A nanobody against an EthD domain-containing protein

The surface this nanobody covers is a helical stretch, the loop that follows it and some neighbouring strand residues on an EthD domain-containing protein from Diaporthales. Every structure and outcome here is computed, and no binding has been measured.

Target sequence: MSTTPQLLVTILYPSVEGATFDLEYYNNKHLPLVAEKWGKHGLTSYYVADLRGAPGPYSIQSTIIWEGSIETFQRAATEDGAEVHADVANFSSEKPIALVGPVVKSQI

Starting nanobody: EVQLVESGGGLVQPGGSLRLSCAASGFTVSYYWMSWVRQAPGKGLEWIGRIANERRKKYNPSLKSLVTISRDNSKNTLYLQMNSLRAEDTATYYCAREPYWRGEDDRIWGQGTTVTVSS

The predicted pose of the binder on its target:
């Protein structure tokens, strides 16, 4: 049983016409930067799914396991988000959507 | 504390050129995607283009040959260069800081600068 709140923070990049996404940069440069900046705020692990092989509104999905409340995620974005935000233009033509929700059930 | 102030508007003859400035304060302009939008009298907003960084700019296709967006990070300032101006380019021109996340409504606007193209 966990006494620490957890979130799923899902980041979605749109697959609109003309959109570009550099997955190698994302995996090898952007995500290490995100982990460096947000690890102290609650980021523990993440998964990256490549959705480009099927039709749909999104091309890349990252789901972050976050140990903390929504307020701690918002603090990370405010206090240590500037470089993370600025780096998006280096790999994506489109800004992402963030979906943030508390974990209400988990099963190992 | 976050503020955008446009300047450089005024009266210009048809065929002329004009550079608008957008001075930013309270944030670092290079950390955000920035855009220009205009509104002609009695019309809706028309997107001109945006700059994410020096290698990633996008323009309204109908205006692409007439405009260039740039920024000077040392002055924390965004620019819009306009060439070959015509009467239909008469409008109030706004710069904007785009939201951090797609679909959010927290865009920050300047107050605008008015350009009048007339003989």
């Amino acid at each position: 049983m966990s006494t620490t709140p957890q979130l799923l923070v899902t980041i979605l990049y749109p697959s609109v016409e003309g959109a570009t996404f550099d997955l190698e940069y994302y995996n090898n440069k952007h995500l290490p930067l995100v982990a460096e900046k947000w690890g102290k705020h609650g980021l523990t692990s993440y998964y990256v799914a490549d959705l480009r092989g099927a039709p749909g509104p999104y091309s890349i999905q990252s789901t972050i396991i976050w140990e903390g409340s929504i307020e701690t995620f918002q603090r990370a974005a405010t206090e240590d988000g500037a470089e993370v935000h600025a780096d998006v233009a280096n790999f994506s033509s489109e800004k992402p959507i963030a979906l943030v929700g508390p974990v209400v059930k988990s099963q190992i | 504390e976050v503020q955008l102030v446009e300047s450089g508007g005024g009266l210009v003859q048809p065929g002329g050129s004009l550079r608008l400035s957008c001075a930013a304060s309270g944030f670092t302009v290079s950390y955000y995607w920035m855009s220009w939008v205009r509104q002609a009298p009695g019309k809706g907003l028309e997107w001109i283009g945006r700059i994410a960084n020096e290698r990633r700019k996008k323009y309204n296709p109908s205006l692409k040959s007439l405009v260039t967006i740039s920024r000077d990070n040392s002055k924390n300032t965004l620019y819009l260069q306009m060439n070959s101006l015509r009467a239909e380019d008469t409008a109030t021109y706004y710069c904007a800081r785009e939201p951090y996340w797609r679909g959010e409504d927290d865009r920050i606007w300047g107050q605008g600068t008015t350009v009048t193209v007339s003989s």

Residues are numbered sequentially along each chain, without an antibody numbering scheme. At the start, the binder's CDR1 loop sets Y31 against target A82 and A86, with W33 farther along the surface. In CDR2, R50, N53 and R56 make hydrogen bonds around the end of the helical stretch and the loop beyond. CDR3 reaches from the helix to the strands, where its W101 rests on target I11, P96 and A98.

Each design makes one or more swaps in the baseline, the best sequence so far, and is compared with it.

Design 1. What does the charge reversal R102E do? Binder R102 lies against target P14, K95 and I97, forms a salt bridge with E94, and shares a backbone hydrogen bond with P96. Prediction: The modelled interaction is about as strong as before, and the baseline stays. E102 gives up the salt bridge and P14 but keeps K95, I97 and the backbone bond. This suggests that how the residue lies along the target matters more than its positive charge.

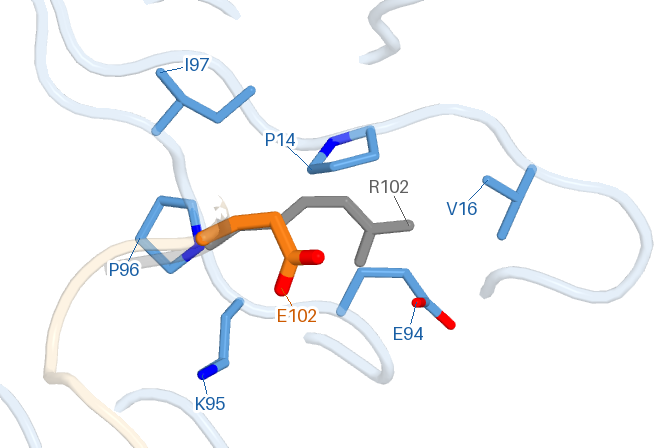
R102E near target P14, E94, K95, P96 and I97, with the old side chain in gray, the new one in orange and the target's residues in blue. Here and below, any dashes link polar atoms that lie close in one sampled model; the description keeps to bonds found in a majority of the models.

Design 2. How does R56Y/Y100L fare? Binder R56 hydrogen-bonds to target T20 and the backbone of A89 and S92, and lies against A89, S92 and S93. Binder Y100 rests on target H85 and hydrogen-bonds to the G81 backbone. Prediction: The pair is predicted to weaken binding greatly and is dropped. The nanobody can no longer be placed reliably, so there are no new contacts to read. Tyrosine cannot reproduce arginine's spread of hydrogen bond donors, which is a plausible cause, but this design alone cannot separate the swaps.

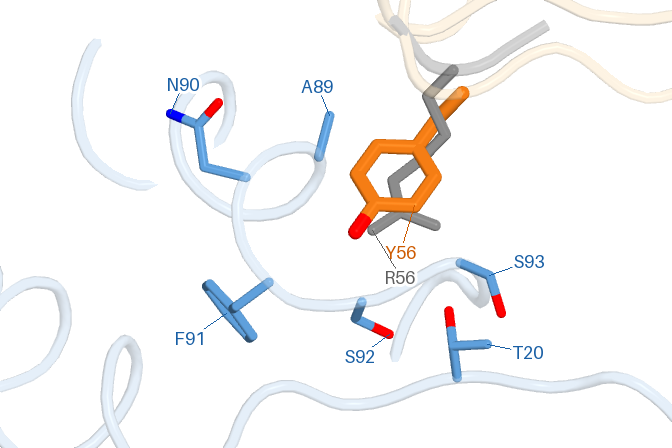
R56Y beside target T20 and the stretch from A89 to S93.

Design 3. What happens with Y100L/R102E? Binder Y100 meets target G81 and H85, while R102 meets P14 and the run from E94 to I97. Prediction: Modelled binding is essentially unchanged, so the starting sequence remains the baseline. L100 still touches H85 but lacks the hydroxyl that bonded to G81. E102 behaves as before, and binder W33 loses contact with target A89. Since leucine is tolerated here, R56Y becomes the likelier cause of the loss in design 2.

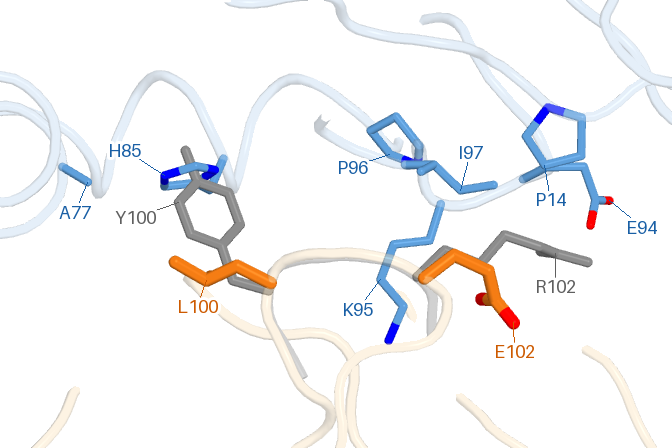
Y100L and R102E with target P14, H85 and E94 through I97.

Design 4. Does T28A make a difference? Binder T28 sits in CDR1 and has no lasting contact with the target. Prediction: The swap is predicted to leave binding about where it was, and is not kept. Alanine makes no steady contact either, consistent with a position outside the interface.

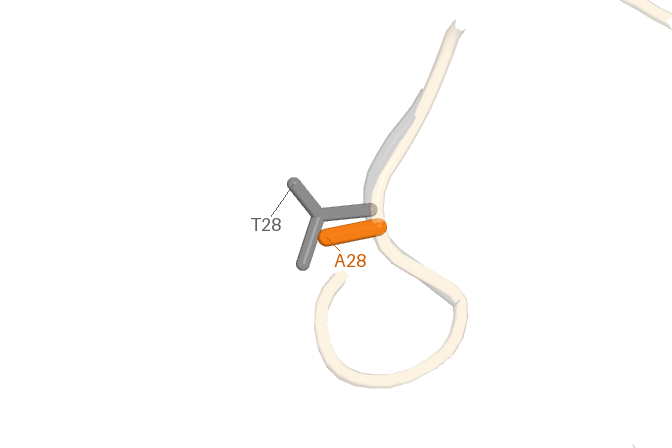
T28A, with no target residue near enough to draw.

Design 5. What comes of Y100W/D105N? Binder Y100 has its hydrogen bond to target G81 and its contact with H85, while D105, also in CDR3, has no steady partner on the target. Prediction: The modelled interaction gets stronger, and both swaps enter the baseline. W100 loses the hydrogen bond but lies across G81, A82 and H85, and binder W101 now reaches H85 too. N105 makes no lasting contact. The broad indole ring probably suits a helix face left open by small glycine and alanine residues, though removing the charge at 105 may also contribute.

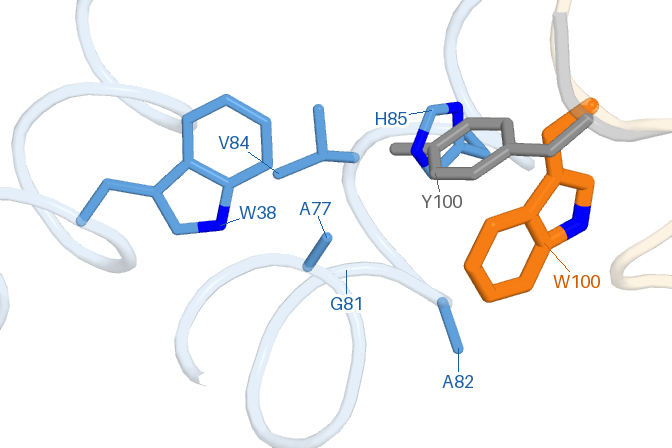
Y100W among target W38, A77, G81, A82, V84 and H85.

Design 6. What is the effect of R107W? Binder R107, near the end of CDR3, does not consistently touch the target. Prediction: This swap is predicted to strengthen binding and is carried forward. W107 has no steady target contact either, so the contacts do not explain the gain. An influence on the shape of CDR3 is one possibility.

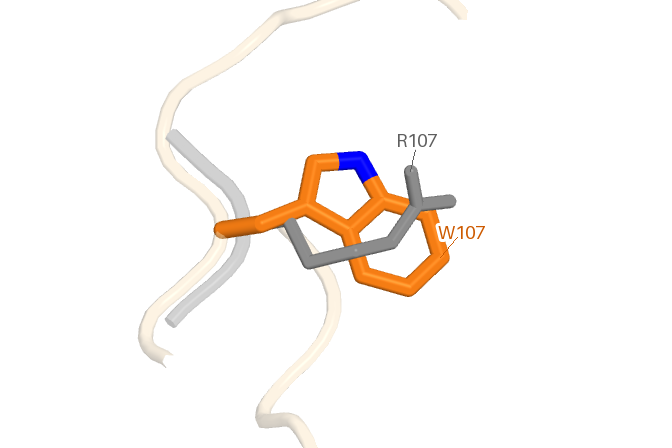
R107W, with no target residue within drawing range.

Design 7. Where does A52S/W100F lead? Binder A52 in CDR2 only grazes target A89, and W100 covers G81, A82 and H85. Prediction: The modelled interaction gets weaker, and neither swap is kept. S52 grazes A89 much as alanine did. F100 touches H85 and V88 but leaves G81 and A82. Elsewhere, binder W101 loses H85, while binder N53 gains contact with A89. Reduced coverage of the helix by the smaller ring is the likely reason, although a cost from serine cannot be excluded.

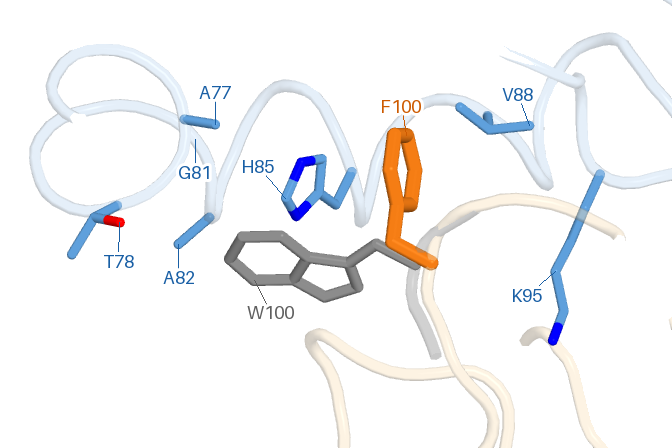
W100F with target G81, A82, H85 and V88.

Design 8. How does the interface respond to W33Y/R56N? Binder W33 sits against target A89, S93, E94 and K95. Binder R56 lies along A89, S92 and S93, hydrogen-bonding to the backbone of A89 and S92. Prediction: Binding is predicted to weaken sharply, and the baseline stands. No dependable bound arrangement emerges. Both swaps shrink side chains that hold the same target loop, so either or both could be responsible.

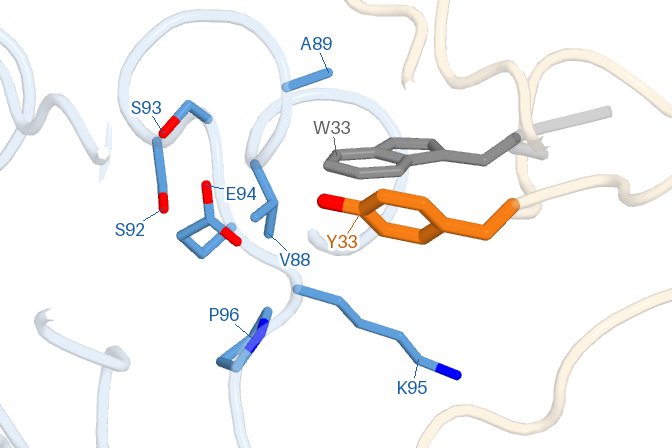
W33Y beside target V88, A89 and S92 through P96.

Design 9. What does W33Y do alone? Binder R56 stays, and only the tryptophan resting on target A89, S93, E94 and K95 changes. Prediction: The modelled interaction again gets far weaker, and the swap is discarded. The nanobody's position is once more uncertain. Tyrosine is aromatic too, so the loop probably needs the size and shape of the indole. Because W33Y is enough to cause a large loss, design 8 says little about R56N.

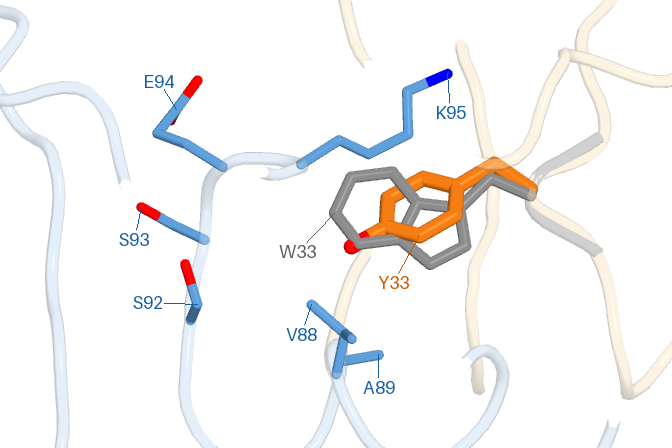
W33Y with target A89, S93, E94 and K95.

Design 10. What follows from R102G? Binder R102 still lies on target P14, K95 and I97, pairs with E94 and bonds to the P96 backbone. Prediction: Removing the side chain is predicted to weaken binding greatly, so arginine stays. G102 loses all those contacts, including the backbone bond, and merely brushes target A77. Binder W100 also leaves G81 and A82, and W101 leaves H85. Since glutamate is tolerated, lost charge is an unlikely explanation. More probably, glycine's flexibility and lack of packing surface let CDR3 shift.

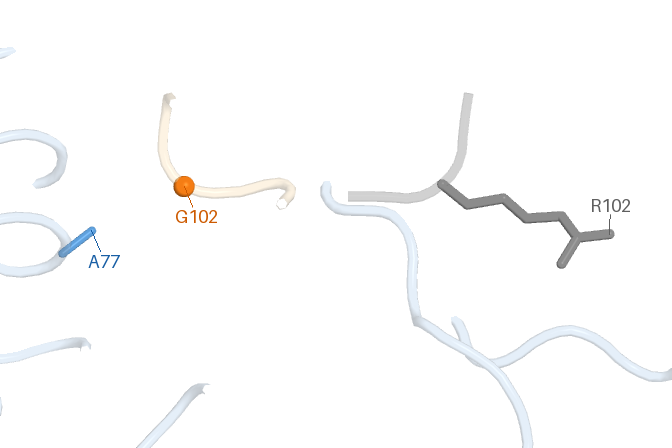
R102G near target A77, with the old binder superimposed on the new pose.

Design 11. How does S30R play out? Binder S30 in CDR1 makes only glancing contact with target A86. Prediction: The modelled interaction gets stronger, and S30R joins the baseline. R30 forms a salt bridge with target E83. Binder Y31 now also touches E83 and hydrogen-bonds to it, and binder N53 gains contact with A89. The long, positive side chain appears to reach an acidic residue that serine could not, perhaps settling its neighbour against the helix as well.

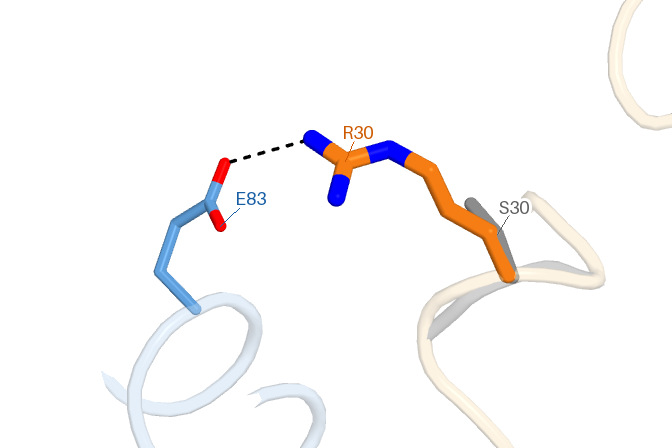
S30R and target E83.

Design 12. What changes with W100Y/E104S? Binder W100 spans target G81, A82 and H85, while E104 in CDR3 has no steady target contact. Prediction: Together the swaps are predicted to weaken binding, and both are set aside. Y100 touches H85 and V88, and S104 finds no lasting partner. In CDR1, Y31 gains contact with target A86, but its hydrogen bond to E83 and the R30 salt bridge both disappear. The ring at 100 may influence how CDR1 meets the same helix, though its effect is not isolated here.

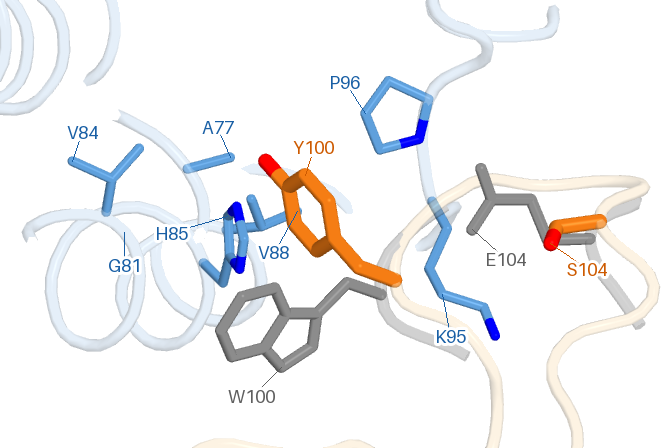
W100Y and E104S, with target G81, H85 and V88 among the residues drawn.

Design 13. What about E98W? In the baseline, binder E98 in CDR3 forms a salt bridge with target K95. Prediction: The modelled interaction gets much weaker, and glutamate is retained. The complex is too uncertain for its contacts to be read. Tryptophan removes the lysine's charge partner and adds bulk near a residue that binder W33, P99 and R102 also touch, and either effect could explain the loss.

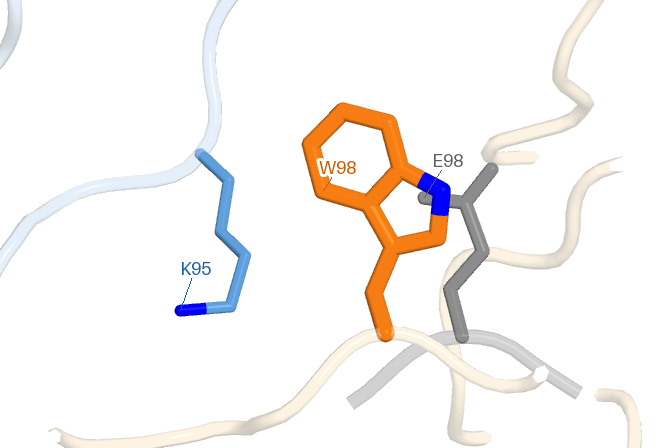
E98W and target K95.

Design 14. How does R102Y compare? Binder R102 runs along target P14, K95 and I97, with its E94 salt bridge and P96 backbone bond. Prediction: Tyrosine is predicted to weaken binding and is not adopted. Y102 lands elsewhere, against target W38, F73 and A77, with a hydrogen bond to the G81 backbone. Binder W100 gains a hydrogen bond to H85 and W101 touches K95, while W33 loses S93. These new contacts apparently do not repay leaving the original site, which both arginine and glutamate can occupy.

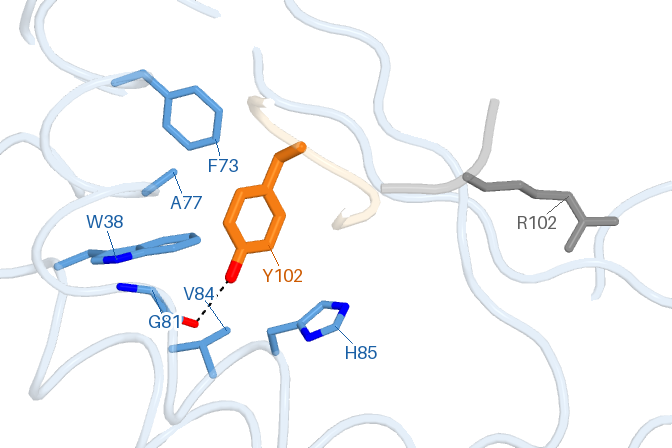
R102Y with target W38, F73, A77 and G81, the old binder overlaid on the new pose.

Design 15. Does V29L/E104S shift anything? Neither binder V29 in CDR1 nor E104 in CDR3 holds a steady contact with the target. Prediction: The modelled interaction stays about level, and the baseline is unchanged. The new residues make no lasting contacts either. That E104S is tolerated here points toward W100Y as the cause of the loss in design 12.

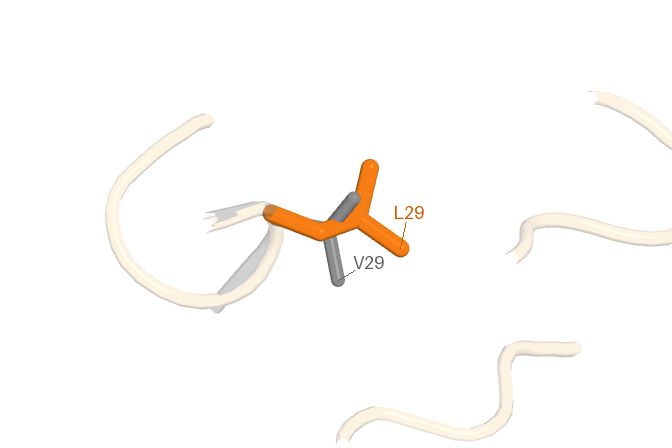
V29L, with no target residue close enough to show.

Design 16. What results from W100Y/W107Y? Binder W100 lies over target G81, A82 and H85, whereas W107 has no consistent target contact. Prediction: Modelled binding gets weaker, so both tryptophans stay. Y100 keeps only H85, and Y107 gains no steady partner. Binder R56 picks up a hydrogen bond to target T20, but the R30 salt bridge and Y31 hydrogen bond to E83 are lost. The resemblance to design 12 implicates W100Y, although W107Y may share the responsibility.

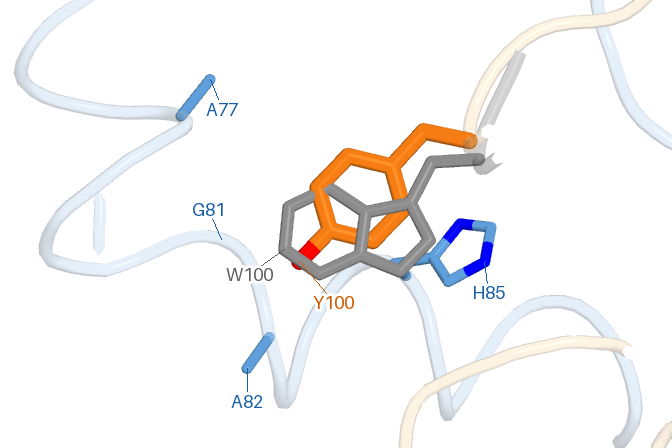
W100Y with target A77, G81, A82 and H85.

The best overall is design 11, which carries S30R/Y100W/D105N/R107W. It is predicted to bind far more strongly than the starting nanobody, and its interface is modelled with confidence.

Final sequence: EVQLVESGGGLVQPGGSLRLSCAASGFTVRYYWMSWVRQAPGKGLEWIGRIANERRKKYNPSLKSLVTISRDNSKNTLYLQMNSLRAEDTATYYCAREPWWRGENDWIWGQGTTVTVSS

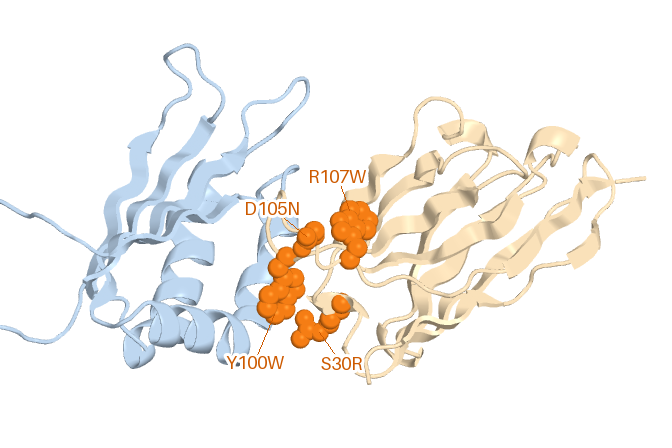
The whole final complex, with the target in pale blue, the binder in pale orange and the side chains that differ from the start as orange spheres.

So what does this target want from a binder? Along the helix, the predictions favor a long, positive side chain at binder position 30 to pair with target E83, supported by binder Y31. They also favor tryptophan at 100, covering target G81, A82 and H85, though that position is only ever changed alongside another. Tryptophan at 107 is preferred to arginine for reasons the contacts do not reveal, and the contribution of N105 is unresolved.

Along the target's loop and strands, the predictions favor binder W33 for broad packing, E98 opposite target K95, and probably R56 for hydrogen bonds to the target backbone. Binder W101 covers the largely hydrophobic patch around target I11 and P96, though no alternative is tested. Position 102 appears to need a long, flexible side chain of either charge that preserves the backbone bond to target P96. The swaps to avoid are tyrosine at 33, tryptophan at 98, glycine or tyrosine at 102, and probably tyrosine at 56 and smaller rings at 100.